The target is a DUF1439 domain-containing protein from Hahella.

Target sequence: MRKYVAFVILLLMGSWASFSQAFGIVINDQQVTGLMSAVFPVRQTMGTWQVTLLNPVPEFLPGQQQVALAVDMQLQEGERQAKAWGKVSGQLAFDKKLQQLHLVRPKLVDFEVRGGDIEDAQPVLDGLRQYVGQDLPVIVLFDVKQMNLGLPLNPTAINVVNKGIAIEF

Starting minibinder sequence: EEERKRARFSPKLYKKMEKVNEEYDELAKKNGKAALGAAAFASLLLMIAQIAVGLLDGTDPADIEVEFEVDQ

Co-folded model of the target and the binder:
């Protein structure tokens, strides 16, 4: 009884593999750069500080389905200035049911102080090292339902590839 | 064990970081669909910058409170 069921399952799997078809689009690094240009520079007031994020550099790590983003940071409070660089990474996870692309378990990868009028940057570096490798909040990068693209096809998978992101339908 | 738990984000800071994510996600929806993922990703780096400015102000890392002003 068990042997015949396994045999039938194996035959069905072989037949489906022969008819599998995927339609895919790759968003390459040039297109990702275009999307970043629409957002950066990012400026935000944080209390008495003015923060500017600029010069975004995306990175794609397909072996672990990871993406990263590094930016330069300018932190200014009156005549106090810090120039820094920070990098965060996370794993792409596409939820087919919700039709959402998440960045799960985002982490601070590294942070550097690269200049400025700060008397001592060591407390900032020591403080931020406590956050290196700790999980940040999950974010929704992309919500297909909110895009309202009018397309008849919904994505079935979204994966990291070399120099980009592949979307399968 | 207790030191490791305190080394994580405080519940108050974590909740404010989630609020920042929601605010940027809403702004991205209003301003353009092509920028949604980039804006959401940038919010993580804004949270890191917020921690950095708190540290520059001498706040204990475990007690950093984040307040955003939305410029118009």
């Amino acid at each position: 009884m068990r042997k015949y069921v396994a045999f039938v399952i194996l035959l069905l799997m072989g037949s489906w593999a022969s008819f599998s078809q995927a339609f895919g689009i790759v968003i390459n690094d040039q297109q990702v750069t275009g999307l970043m240009s629409a957002v950066f520079p990012v400026r935000q007031t944080m209390g008495t500080w003015q923060v500017t994020l600029l010069n975004p550099v995306p990175e794609f790590l397909p072996g672990q389905q990871q993406v990263a983003l590094a930016v330069d940071m300018q932190l200014q409070e009156g005549e106090r200035q810090a120039k820094a660089w920070g990098k965060v990474s996370g794993q792409l996870a596409f939820d087919k049911k919700l039709q959402q692309l998440h960045l799960v378990r985002p982490k601070l990868v590294d942070f550097e102080v690269r200049g400025g009028d700060i008397e001592d940057a060591q407390p900032v570096l020591d403080g931020l090292r406590q956050y290196v490798g700790q999980d940040l909040p999950v974010i929704v990068l992309f919500d297909v339902k909110q895009m309202n693209l009018g397309l008849p096809l919904n994505p079935t998978a979204i994966n990291v590839v070399n120099k980009g992101i592949a979307i399968e339908f | 064990e207790e030191e490791r738990k305190r080394a994580r984000f405080s519940p108050k800071l974590y909740k404010k970081m989630e609020k920042v994510n929601e605010e940027y996600d809403e702004l991205a929806k209003k301003n353009g669909k092509a920028a949604l993922g980039a804006a959401a990703f940038a919010s993580l780096l804004l949270m890191i910058a917020q921690i950095a400015v708190g540290l520059l102000d001498g706040t204990d890392p475990a007690d950093i409170e984040v307040e955003f002003e939305v410029d118009q």

All structures and binding effects described here are computed, not measured.

What does L45K do to the binder's second helix, where Leu45 rests against the target's Leu69, Val71, Met73, Gly86 and Val88?

Result: Predicted affinity is far lower, so the starting design remains the running best. The candidate cannot be placed reliably on the target. The likely cause is the cost of burying a charged lysine among nonpolar side chains.

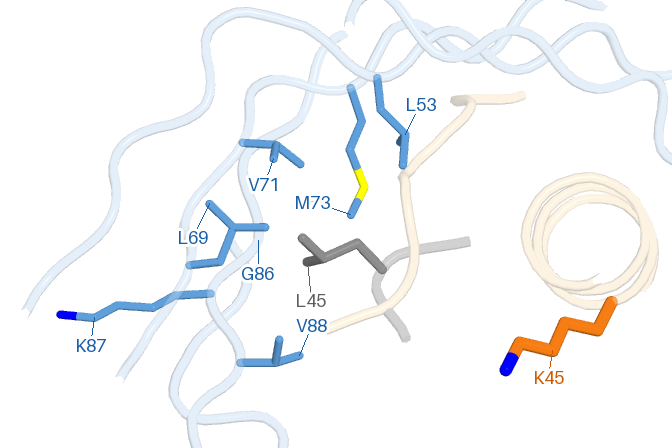
L45K overlaid on the earlier pose, with the old side chain gray, the new one orange, and target residues including Leu69, Val71 and Val88 blue. The close-ups each come from a single predicted structure, whose polar contacts are dashed; only those that persist from model to model count as bonds in the text.

What happens with A40E and I48T in the same helix? Binder Ala40 grazes target Ile139, Val140 and Leu141, while binder Ile48 meets target Met73, Leu108 and Phe111.

Result: The pair is predicted to diminish binding and is dropped. Its placement is too uncertain to assign contacts. Both substitutions add polarity beside hydrophobic surfaces, so either could be responsible.

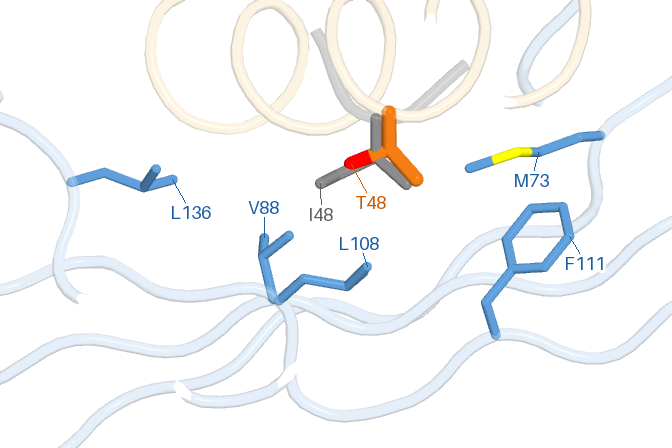
I48T beside target Met73, Leu108 and Phe111.

How does I51L fare, given that Ile51 in the binder's second helix leans on target Leu128?

Result: Predicted affinity is lower, and isoleucine stays. No dependable pose emerges to explain why. Leucine is the same size and similarly hydrophobic, which suggests that the side chain's branching matters here.

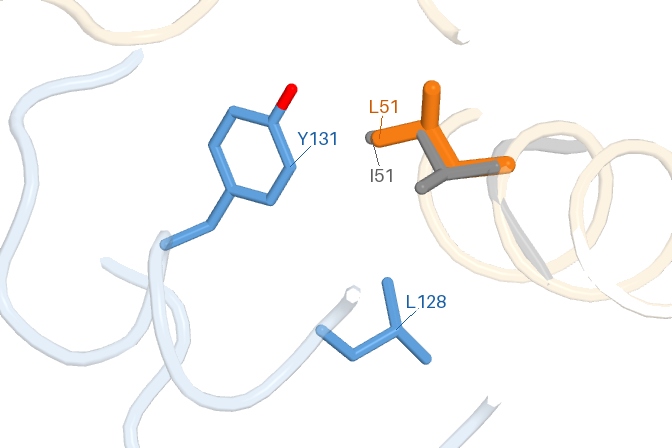
I51L near target Leu128 and Tyr131.

What about Y14F in the binder's first helix, where Tyr14 lies against target Pro137?

Result: This substitution is predicted to boost binding, and the candidate becomes the running best. Phe14 still meets target Pro137 and also reaches Leu136. Without its hydroxyl, the ring probably settles more easily onto this nonpolar stretch of target loop.

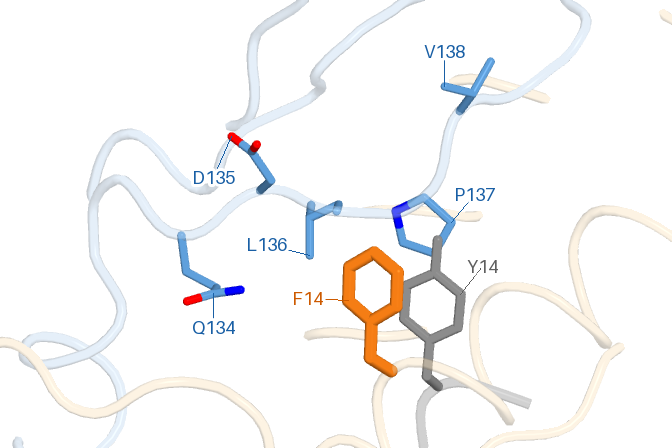
Y14F alongside the target segment from Gln134 to Val138.

What comes of combining E2D with F14R? Glu2, near the binder's N terminus, has no lasting target contact, while Phe14 covers target Leu136 and Pro137.

Result: The candidate has lower predicted affinity and is set aside. Neither new residue holds on to the target, and the binder shifts. Its Phe9 leaves target Tyr131 and Gln134 for Phe23, and its Lys16 meets target Pro152. Losing the ring at position 14 is the likelier cause, though the substitutions are not tested separately.

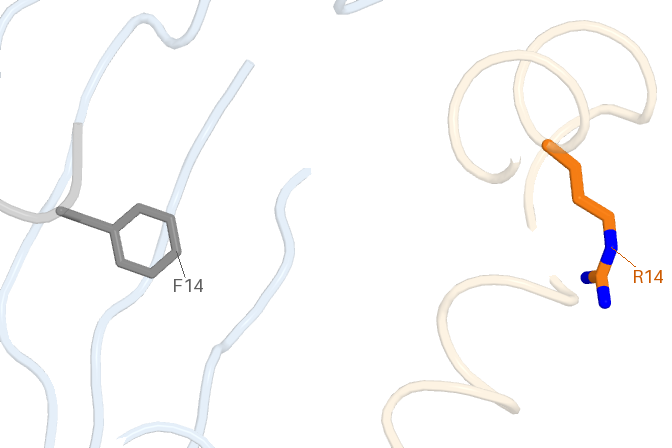
F14R, with the earlier binder superimposed on the candidate's pose.

How do the loop substitutions F9Y and E69Q affect the binder? Its Phe9 touches target Tyr131, Gln134 and Leu136, and its Glu69 only brushes target Gln44 and Thr45.

Result: Together they are predicted to diminish binding, and neither is kept. Tyr9 and Gln69 both lack stable contacts, and target Tyr131 loses binder Ala7 while gaining binder Leu13. The added hydroxyl may fit poorly where the plain ring sat.

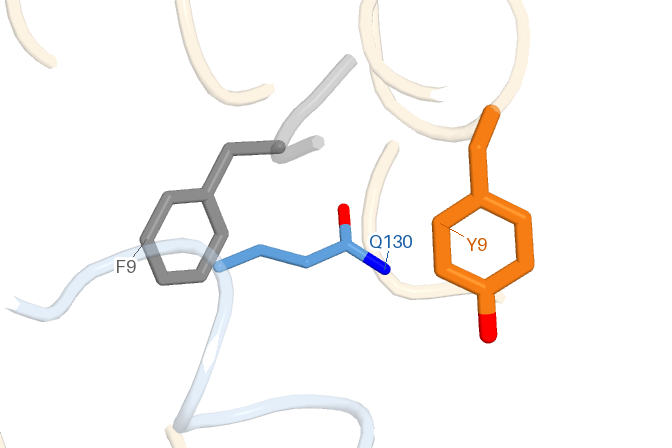
F9Y near target Gln130, with the earlier binder overlaid on the new pose.

What if F9Y comes with E67R instead? Binder Phe9 again starts against target Tyr131, Gln134 and Leu136, while Glu67 in the binder's tail has no regular partner.

Result: Predicted affinity is lower here too, leaving Y14F as the only retained substitution. In a shifted pose, Tyr9 merely skims target Leu136 and Pro137, and Arg67 grazes target Gln44. The binder's Phe14 and Met17 both lose target Leu136. The shared F9Y is the natural suspect, although it is never tried alone.

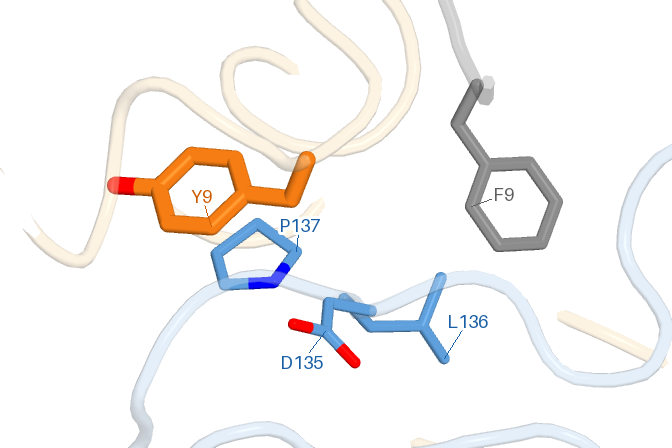
F9Y near target Asp135, Leu136 and Pro137, with the earlier binder overlaid on the new pose.

What is the effect of M17L and Q50L, one in each binder helix? Met17 contacts target Leu136 and Pro137, and Gln50 rests on target Met46.

Result: The pair is predicted to boost binding greatly, and both join the running best. Leu17 keeps target Pro137, and Leu50 keeps target Met46. Elsewhere, binder Tyr24 gains target Val42 and Gln44, and binder Ala35 gains target Leu35. Leucine favors helices and plausibly suits a methionine neighbor better than polar glutamine does, but neither substitution can be credited alone.

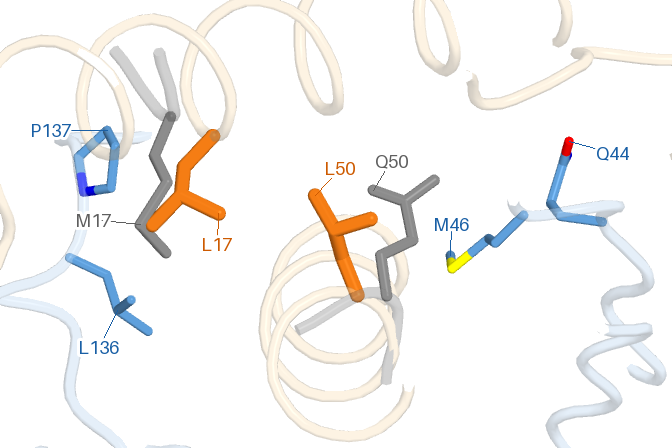
M17L and Q50L with target Gln44, Met46, Leu136 and Pro137.

How does the binder's second helix respond to L46F and I48E? Leu46 sits against target Val42, Gln44, Met46 and Leu53, and Ile48 against target Met73, Leu108, Phe111 and Leu136.

Result: With predicted affinity lower, the running best stands. Phe46 adds target Arg43 and Val51, and Glu48 forms a hydrogen bond to the backbone of target Lys87. Yet the glutamate remains among hydrophobic residues, where that bond may not repay the cost of stripping water from its charge.

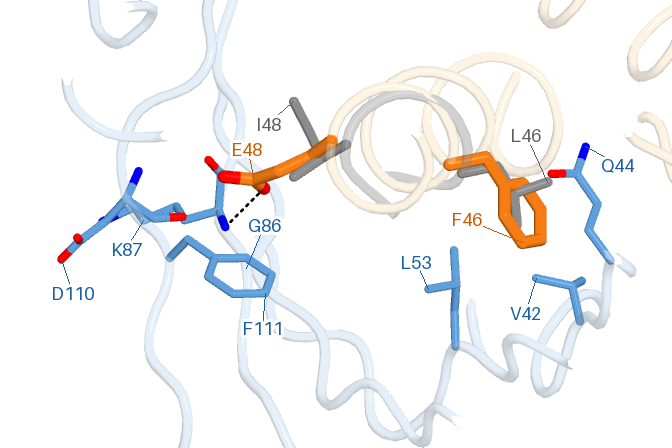
L46F and I48E among target residues including Val42, Leu53, Lys87 and Phe111.

And L46I together with I51W? Binder Leu46 touches target Val42, Gln44, Met46 and Leu53, while binder Ile51 now touches target Leu128 and Tyr131.

Result: These substitutions are predicted to diminish binding and are discarded. Ile46 loses target Met46, and the bulkier Trp51 finds no additional partners. Along with I51L, this hints that position 51 prefers isoleucine's shape, though the change at position 46 may contribute.

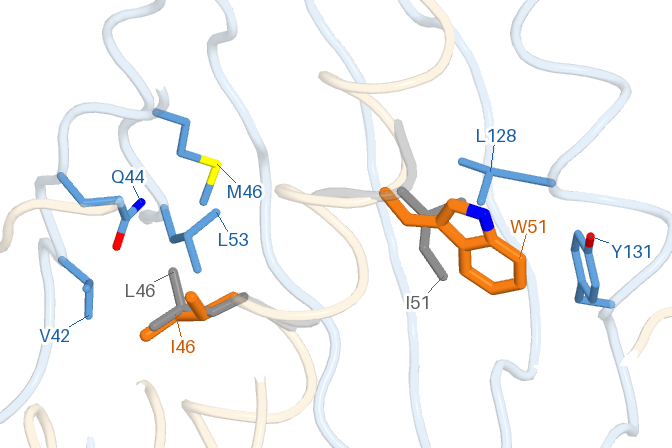
L46I and I51W with target residues including Met46, Leu53, Leu128 and Tyr131.

What follows from L45F and M47D in the binder's second helix? Leu45 nestles among target Leu69, Val71, Met73 and Val88, and Met47 lies on target Pro137.

Result: Predicted affinity is higher, and both substitutions are carried forward. Phe45 gives up target Met73 but adds Leu53, Gly86 and Lys87, while Asp47 only brushes target Leu136 and Pro137. Binder Ala49 gains target Val51, although binder Ile48 loses target Phe111 and Leu136. A ring may fill this hydrophobic pocket better, consistent with lysine's poor showing there, but aspartate's share in the result is unknown.

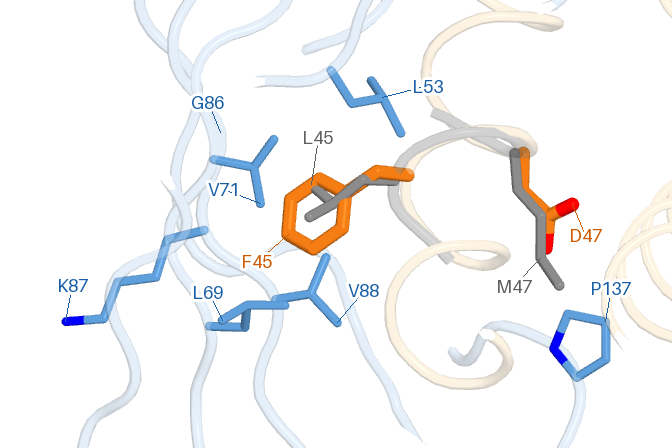
L45F and M47D with target residues including Leu53, Leu69, Val88 and Pro137.

How do Y24M and A39Q play out? Tyr24 in the binder's first helix meets target Val42 and Gln44, and Ala39 in its second helix meets target Val39.

Result: The combination is predicted to diminish binding sharply and is not adopted. Met24 scarcely reaches the tyrosine's former partners, while Gln39 stays on target Val39. A backbone hydrogen bond from binder Glu69 to target Gln44 disappears, as does binder Phe41's contact with target Met36. Losing the broad ring, crowding the alanine's site, or both could be to blame.

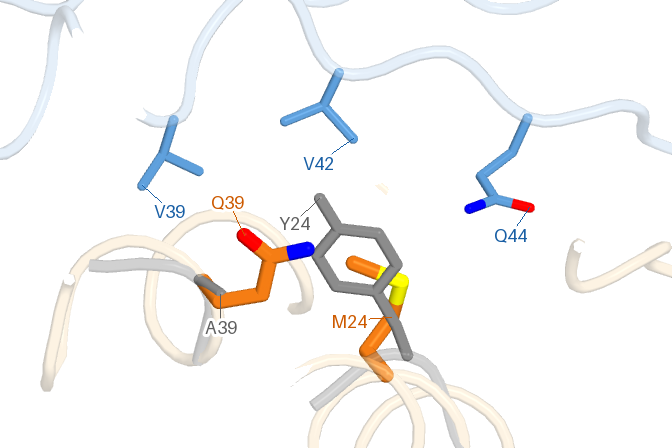
Y24M and A39Q beside target Val39, Val42 and Gln44.

What does V66I do in the binder's tail, where Val66 touches target Met46?

Result: Predicted affinity is essentially unchanged, and valine stays. Ile66 touches the same methionine, and binder Ile48 regains target Leu136. The extra carbon seems to be tolerated without offering any advantage.

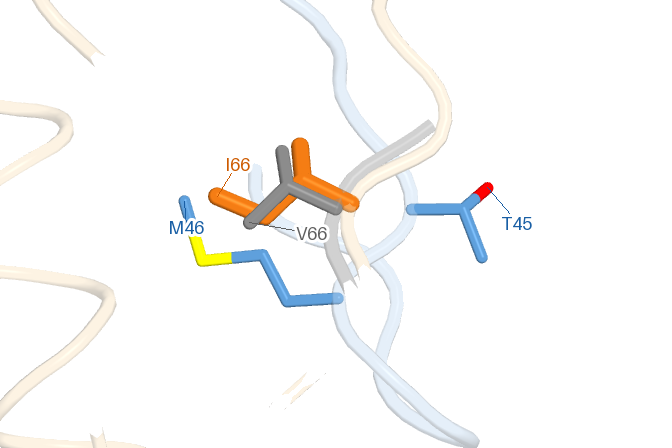
V66I next to target Thr45 and Met46.

What happens when L17H accompanies A49V? Leu17 in the binder's first helix rests on target Pro137, and Ala49 in its second helix faces target Met46 and Val51.

Result: Predicted affinity is much lower, so neither is retained. His17 keeps target Pro137, and Val49 adds target Met73 and Leu75. However, the binder's Phe9, Phe14 and Glu18 lose target Gln134, Leu136 and Pro137, respectively. The more polar histidine may unsettle that patch, or valine may wedge the helix outward.

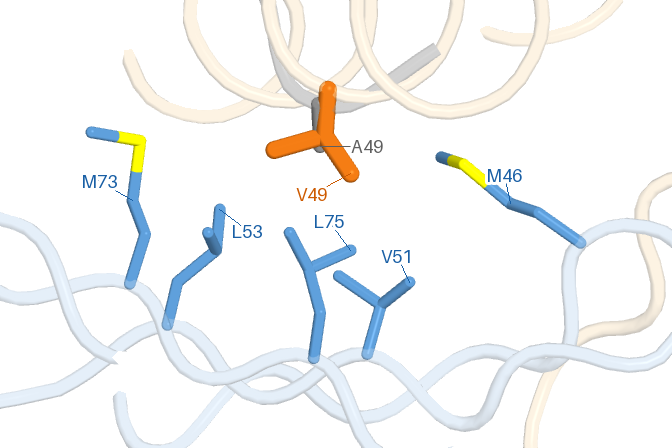
A49V among target Met46, Val51, Leu53, Met73 and Leu75.

How about K29H in the binder's first helix, where Lys29 now only grazes target Gln146?

Result: Binding is predicted to hold about steady, and the running best keeps lysine. His29 makes no persistent contact, suggesting that this peripheral position contributes little.

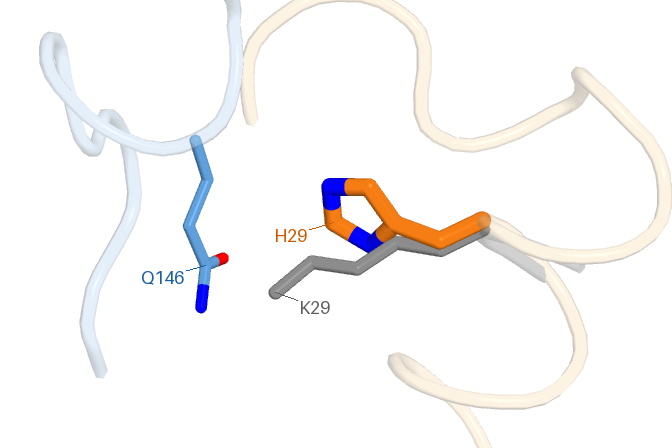
K29H near target Gln146.

Which design is best overall?

The one carrying Y14F, M17L, L45F, M47D and Q50L. Its predicted affinity is far higher than the starting design's, and its interface is modelled with confidence.

Final sequence: EEERKRARFSPKLFKKLEKVNEEYDELAKKNGKAALGAAAFASLFLDIALIAVGLLDGTDPADIEVEFEVDQ

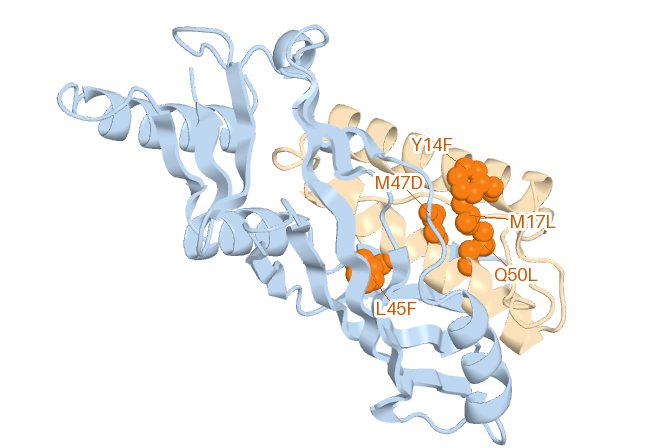
The final complex, with the target pale blue, the binder pale orange, and side chains that differ from the start as orange spheres.

What does this target want from a binder?

The predictions favor a hydrophobic helix lying against the target's strands. Binder Phe41, Leu44 and Phe45 gather around target Val88, binder Ile48 meets target Met73 and Leu108, and binder Leu46, Ala49, Leu50 and Val53 surround target Met46. Farther along, binder Ile51, Leu55 and Leu56 meet the target helix bearing Val124 and Leu128.

A second patch favors nonpolar side chains too, with binder Phe9, Phe14 and Leu17 on the target loop around Leu136 and Pro137. Binder Tyr24 lays a ring against target Val42 and Gln44. Backbone hydrogen bonds join binder Gly37 to target Leu141, and the binder's tail to target Gln44, Thr45 and Gly47.

The predictions argue against lysine at binder position 45 and leucine at 51. Paired substitutions suggest, less firmly, avoiding added polarity at 9, 14, 17 and 48, extra bulk at 39, 40 and 49, and replacement of Tyr24 or Leu46. Positions 29, 47 and 66 appear more forgiving. At the core, matching shape and chemistry seems to matter more than simply touching more of the target.